# Side-chain changes in a minibinder against a phage head closure protein

An arginine on a strand of the target, a phage head closure protein from Eubacteriales, meets acidic and hydrophobic side chains alike from a 63-residue minibinder. Every structure and outcome described here is computed, and none has been measured.

Target sequence: MRCNVGKLNKRITFTAYTETINDIGQITLSEEPIKTVWANIMPIRGFEQTLEERLRPETVYRVLTRYHKGITPDMKIKYKDRLLHITEIINVDEGDFALEITATSKEIKDGKE

Starting binder: SEEDERDARLDDLLYLILEAIEKGDFRLVMRLIRILIRDFSPKIVDFMMDWIIDAYEEVKAQQ

Modelled complex:
């Protein structure tokens, strides 16, 4: 019926981009780990797909964690070898108890190298 | 930092309590809740108890 609140059995890491200036004055982006927490993470059943989505499918995940301060939608979630893109963060009941996060996977590019 | 370390301890403790509930080891659950009450403020304990109760109801509903 509701999400599996009692199964915080996966480790996930929130990451954020930092802009840096390299040795030749160019602005570059680097991802740095912000915080690693216990979470429940499960794929959710699909929504109606556009033609583009059928050609390049993404998996949508529901992520449940304990409330953690400073988590923002511009961050990403590293889970195993996947980097998930946050689309929504909900503070459950606005009570600072739990975060329900919707995120999508991006598959490794299918080209060699 | 000390605050980050306490947050991590709370995160780990909640994980262990929820895992114990899932396994039905309620003697362990009670021991871990005692640690929660010992080591964290009453406000934090109240928040975690809400989560713990919800997890128990979820396991009960699956049986």
């Amino acid at each position: 019926m509701r999400c599996n609140v009692g199964k915080l059995n996966k480790r996930i890491t929130f990451t954020a981009y930092t802009e840096t200036i390299n040795d030749i004055g160019q602005i570059t982006l680097s991802e740095e780990p912000i915080k690693t927490v216990w979470a429940n993470i499960m794929p959710i059943r699909g929504f109606e797909q556009t033609l583009e989505e059928r050609l390049r499918p993404e998996t949508v995940y529901r992520v449940l964690t304990r409330y953690h301060k400073g988590i923002t939608p511009d961050m990403k979630i590293k889970y195993k070898d996947r980097l998930l893109h946050i689309t929504e963060i909900i503070n459950v009941d606005e009570g600072d108890f739990a975060l329900e996060i919707t995120a999508t996977s991006k598959e490794i590019k299918d080209g060699k190298e | 930092s000390e605050e980050d370390e306490r947050d991590a301890r709370l995160d780990d403790l909640l994980y262990l309590i929820l895992e114990a509930i899932e396994k039905g080891d309620f003697r362990l659950v009670m021991r871990l809740i005692r640690i929660l009450i010992r080591d964290f403020s009453p406000k934090i304990v109240d928040f975690m108890m809400d989560w713990i109760i919800d997890a128990y109801e979820e396991v009960k509903a699956q049986q």

That arginine is the target's Arg66. From binder helix 1, Asp7 and Asp11 form salt bridges with it, while Leu10 and Leu14 lie against it. Met48 and Trp51 reach it from binder helix 3. Each candidate below alters the best design so far, beginning with the starting binder.

1. Q: What does Asp7→Ser + Leu10→Lys do in helix 1? A: The candidate ranks far worse than the start, with no reliable pose. Binder Asp7 had formed salt bridges with target Lys35 and Arg66 and hydrogen-bonded to His68, while binder Leu10 rested on Arg66. Removing an acid and adding a base probably suits this positive patch poorly, though the pair cannot separate the two effects.

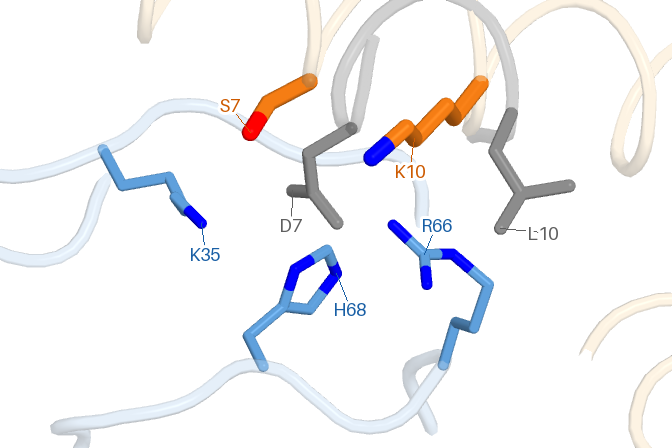
Asp7→Ser + Leu10→Lys is laid onto the earlier pose, with old side chains gray, new ones orange, and target Lys35, Arg66 and His68 blue. In every panel, a dashed line is a polar contact in that particular model; the description keeps to bonds found in a majority of the models.

2. Q: How does Glu58→Arg fare in helix 3? A: It scores above the start and is carried forward. The glutamate had no lasting partner, whereas the arginine hydrogen-bonds to the backbone of target Val5 and lies against Lys7. Its reach and hydrogen-bond donors plausibly suit this loop. Elsewhere, binder Asp11 and Asp50 gain packing with target Val37 and Phe97 respectively, while binder Glu22 loses its salt bridge to Lys7.

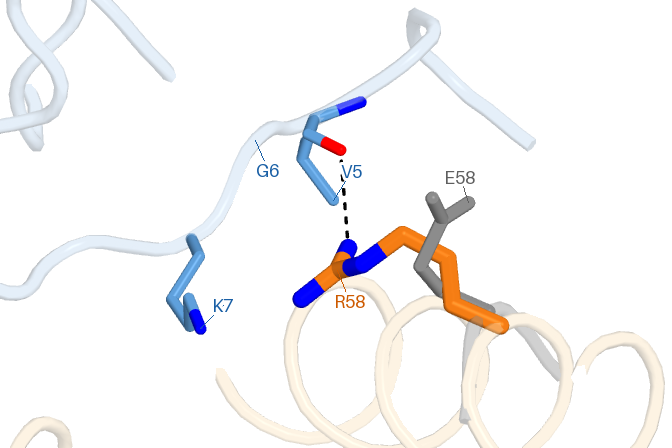
Glu58→Arg appears beside target Val5, Gly6 and Lys7, with the old binder laid onto the new pose.

3. Q: What about Arg58→Gly at the same position? A: It comes out far behind the best design so far, and the binder cannot be placed with confidence. Glycine has no side chain to reach target Val5 or Lys7, and its flexibility may also weaken helix 3.

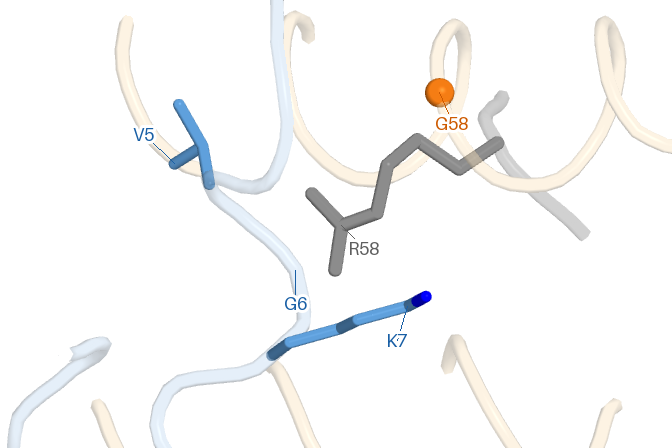
Arg58→Gly is shown with target Val5, Gly6 and Lys7.

4. Q: Where does Asp46→Arg, in helix 3, rank? A: About level, so it is not kept. The aspartate only grazed target Arg2, and the arginine finds no regular partner. This position seems too peripheral for its charge to matter much.

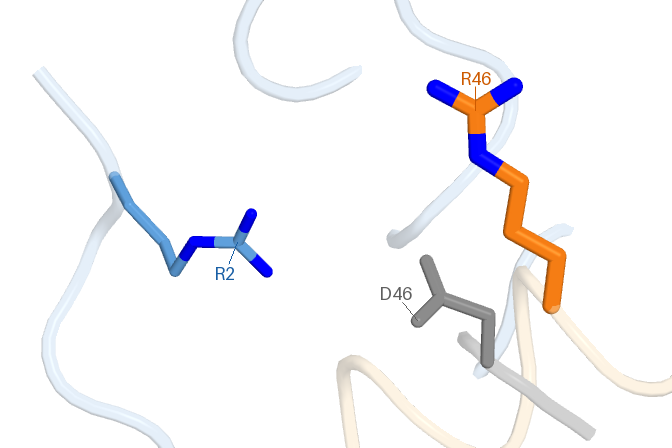
Asp46→Arg is shown with target Arg2.

5. Q: What comes of Leu18→Ala + Phe47→Lys? A: The pair ranks better, and both changes are kept. In helix 1, alanine gives up the leucine's contact with target Leu8. In helix 3, lysine trades the ring's packing against target Phe97 for a hydrogen bond to the backbone of Asp96, in the same loop. Binder Glu22 regains its salt bridge with target Lys7, and binder Trp51 picks up packing with Arg66 and a hydrogen bond to the Phe97 backbone. These contacts may outweigh the lost packing, but neither change can be credited alone.

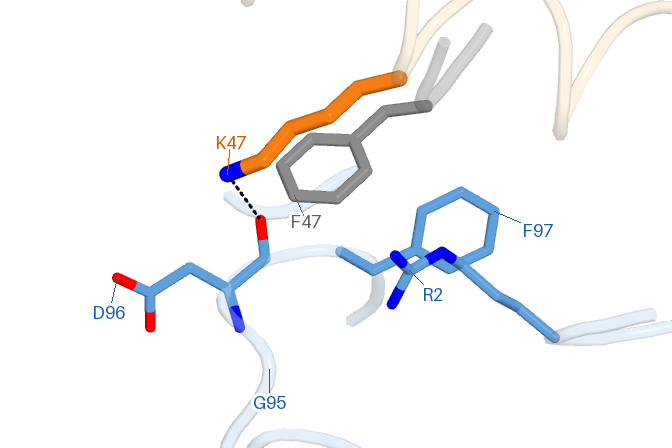
Phe47→Lys is shown with target Arg2, Gly95, Asp96 and Phe97.

6. Q: How does Asp54→Glu in helix 3 compare? A: It scores about the same, and aspartate stays. The shorter acid brushed target Met1 through Asn4, while the longer one settles against Cys3. Binder Leu14 also loses contact with target Arg66, so the small gain and loss may cancel.

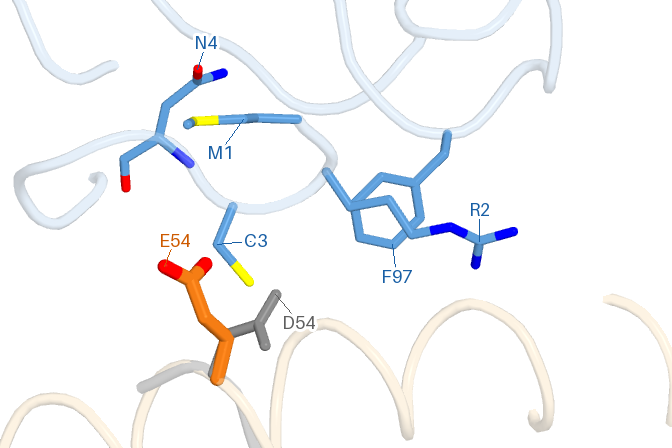
Asp54→Glu is shown with target Met1, Arg2, Cys3, Asn4 and Phe97.

7. Q: What does Leu10→Lys do by itself? A: It ranks far worse and yields no dependable pose. Leucine gave target Arg66 an uncharged surface to lie against, whereas lysine would bring a positive charge beside it. Repulsion and poorer packing are both plausible causes.

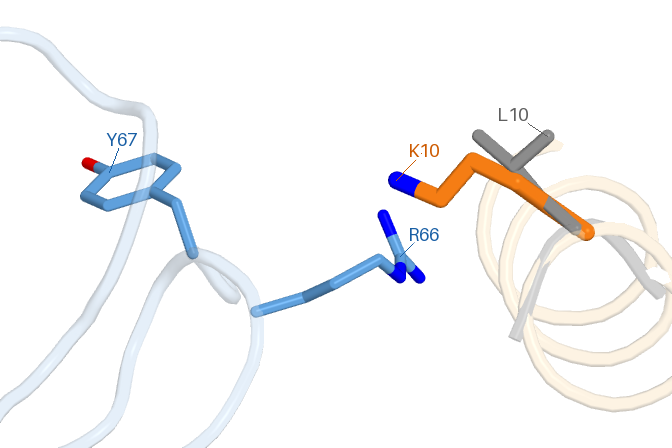
Leu10→Lys is laid onto the earlier pose beside target Arg66 and Tyr67.

8. Q: And Asp7→Gln, a turn away along helix 1? A: This candidate scores far below the best design so far, with its placement uncertain. Glutamine can hydrogen-bond, but it cannot replace the aspartate's salt bridges to target Lys35 and Arg66. Charge probably matters here, although the added length could contribute too.

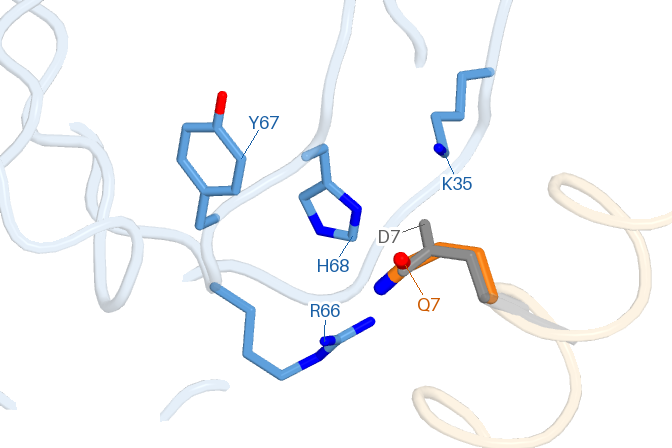
Asp7→Gln is laid onto the earlier pose beside target Lys35, Arg66, Tyr67 and His68.

9. Q: What happens with Leu14→Asp in helix 1? A: It falls far behind, and no convincing complex emerges. The leucine lay against target Arg66. An acid could in principle pair with that arginine, but this spot appears to call for hydrophobic packing, and burying a short, charged side chain is costly.

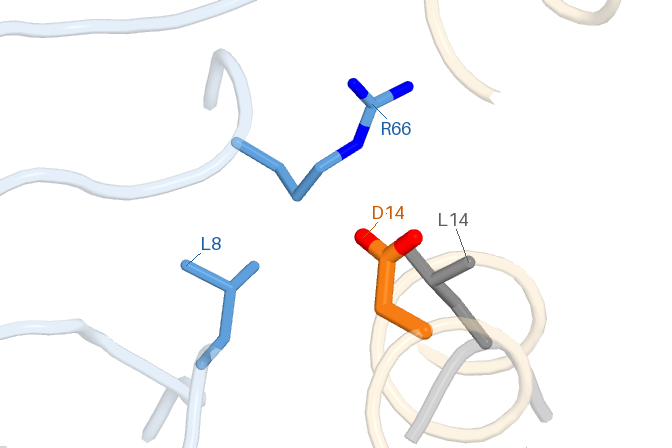
Leu14→Asp is shown with target Leu8 and Arg66.

10. Q: How does Asp12→Thr fare on the same helix? A: It ranks far worse, without a trustworthy pose. The aspartate made a salt bridge with target Arg11 and a hydrogen bond with Trp38. Threonine lacks the charge, and its branched shape is less comfortable in a helix, either of which could account for the drop.

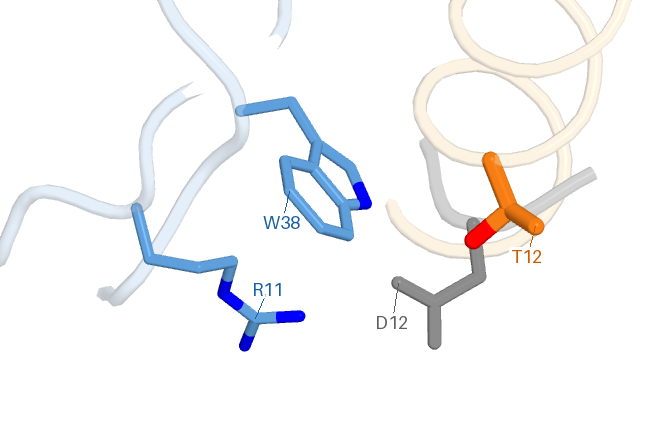
Asp12→Thr is shown with target Arg11 and Trp38.

11. Q: Where does Arg58→His land? A: Below the best design so far, in which the arginine lies along target Gly6 and Lys7. Histidine touches target Asn4 instead. Binder Ala18 gains contact with target Val5, but binder Glu22 and Trp51 lose their hold on target Lys7 and Thr65 respectively. The shorter side chain seems to cover this loop less well.

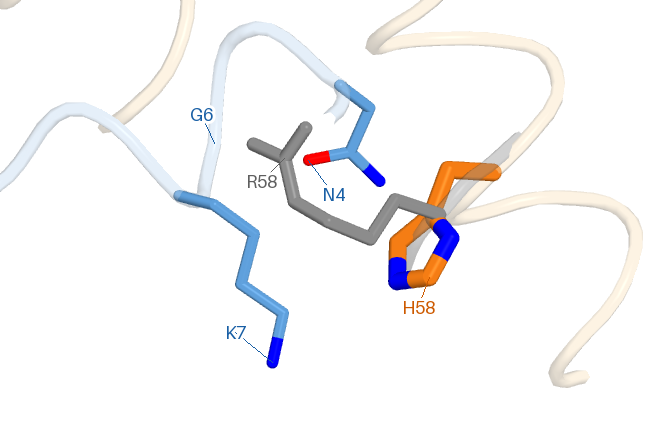
Arg58→His is shown with target Asn4, Gly6 and Lys7.

12. Q: What is the effect of Leu10→Met + Asp12→Gly? A: The pair scores far below the best design so far and leaves the pose unresolved. Methionine keeps a hydrophobic group available for target Arg66, while glycine removes the acid that engaged target Arg11 and Trp38. Candidate 10 makes the lost acid a reasonable suspect, but methionine's own effect is unknown.

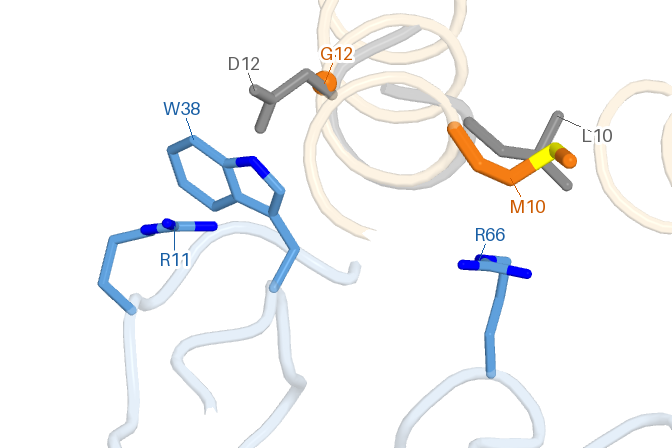
Leu10→Met + Asp12→Gly is laid onto the earlier pose beside target Arg11, Trp38 and Arg66.

13. Q: How about Leu10→Phe + Arg58→Lys? A: It comes out far behind in the prediction, with no reliable placement. A bulky ring might crowd target Arg66 where leucine fitted. Lysine keeps arginine's charge but lacks its flat end group, which may matter along target Gly6 and Lys7. Either change, or both, could be responsible.

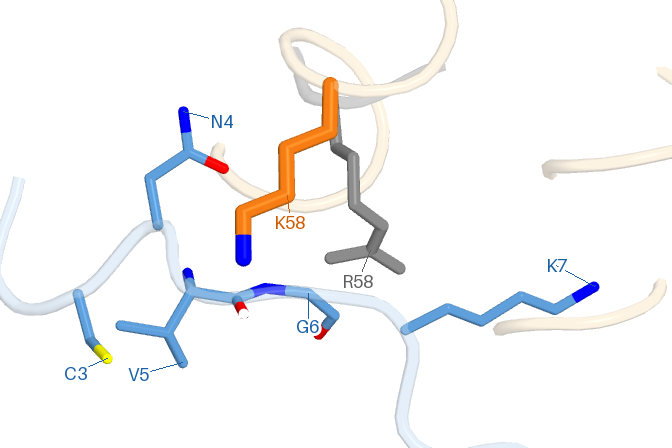
Arg58→Lys is laid onto the earlier pose beside target Cys3 through Lys7.

14. Q: What does Asp50→Arg do in helix 3? A: It ranks better and is carried forward. The aspartate touched target Arg2 and Phe97 and formed a salt bridge with Arg2. The arginine keeps only the Phe97 contact. Arginine can sit favorably against an aromatic ring, but the contacts alone do not explain the gain.

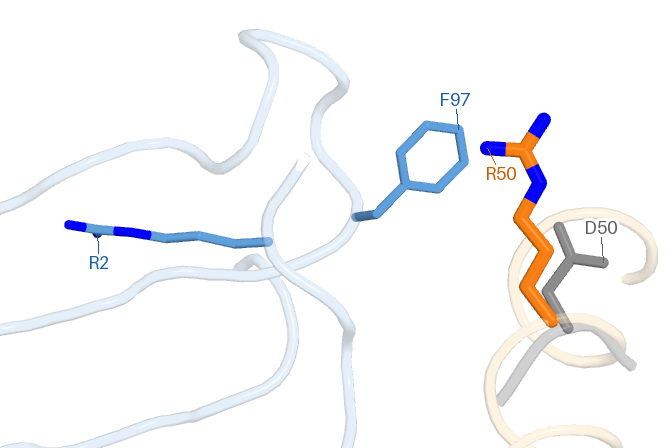
Asp50→Arg is shown with target Arg2 and Phe97.

15. Q: What follows from Arg58→Glu, which restores the starting residue? A: It scores below the best design so far. Glutamate hydrogen-bonds to target Asn4 but gives up the packing along Gly6 and Lys7. As with histidine, a contact with Asn4 appears not to replace what arginine provides.

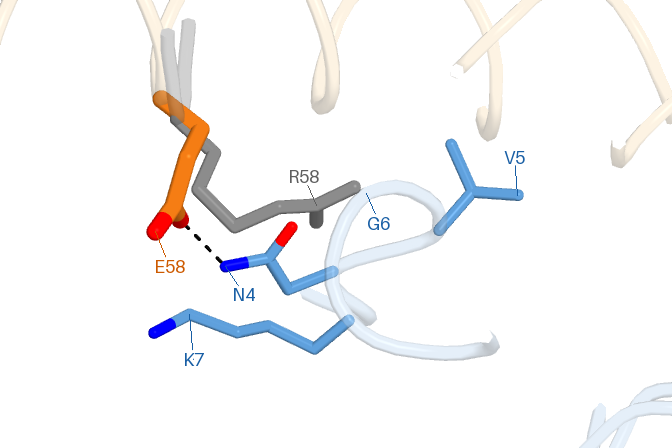
Arg58→Glu is shown with target Asn4, Val5, Gly6 and Lys7.

16. Q: How does Asp54→Leu compare? A: It ranks far worse, and the binder shifts on the target. The aspartate rested against target Asn4, whereas leucine meets target Val92 and Phe97. Binder Asp11 gains a salt bridge to target Arg11, and binder Tyr15 gains packing with target Leu8. However, binder Glu3 loses its salt bridge to target Lys69, binder Asp7 loses its hydrogen bond to His68, and binder Lys47 touches Asp96 without its backbone hydrogen bond. Leucine may draw the helix toward a hydrophobic patch at the expense of these polar contacts.

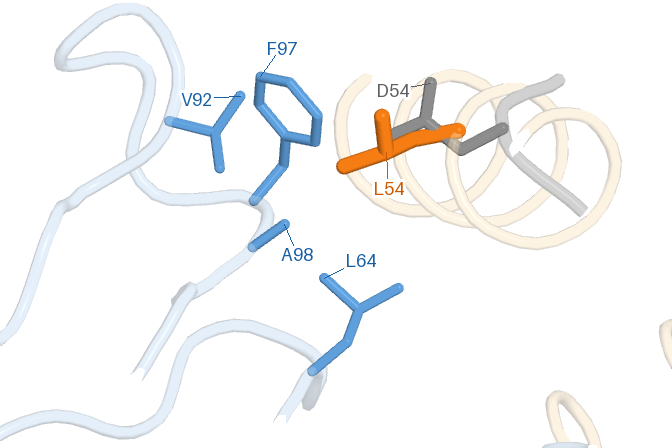
Asp54→Leu appears beside target Leu64, Val92, Phe97 and Ala98, with the old binder laid onto the new pose.

The best design overall is candidate 14, which carries Leu18→Ala + Phe47→Lys + Asp50→Arg + Glu58→Arg. It ranks far better than the start, and its interface is predicted with confidence.

Final binder: SEEDERDARLDDLLYLIAEAIEKGDFRLVMRLIRILIRDFSPKIVDKMMRWIIDAYERVKAQQ

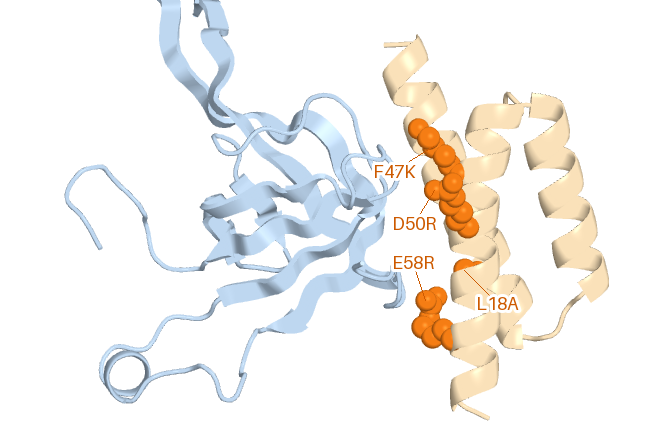
The final complex shows the target in pale blue and the binder in pale orange, with side chains that differ from the start as orange spheres.

On binder helix 1, the predictions favor acids facing the target's basic residues: Asp7 for Lys35 and Arg66, and Asp12 for Arg11. They also favor leucines at binder positions 10 and 14, against target Arg66. Binder Asp11 and Trp51 are never varied, but look central in the model. The acid pairs with Arg66 and bonds to the backbone of target Trp38, while the large ring spans target Leu8, Leu64, Thr65, Arg66, Phe97 and Ala98.

On binder helix 3, the predictions favor Arg58 along target Gly6 and Lys7, Arg50 against target Phe97, and either acid at position 54. Binder Lys47, which reaches the target's Asp96 backbone, is supported only together with Ala18, and position 46 accepts either charge. For predicted binding, the things to avoid are losing the aspartate at binder position 7 or 12, putting lysine at 10 or aspartate at 14, placing leucine at 54, and trading Arg58 for glycine, histidine or glutamate.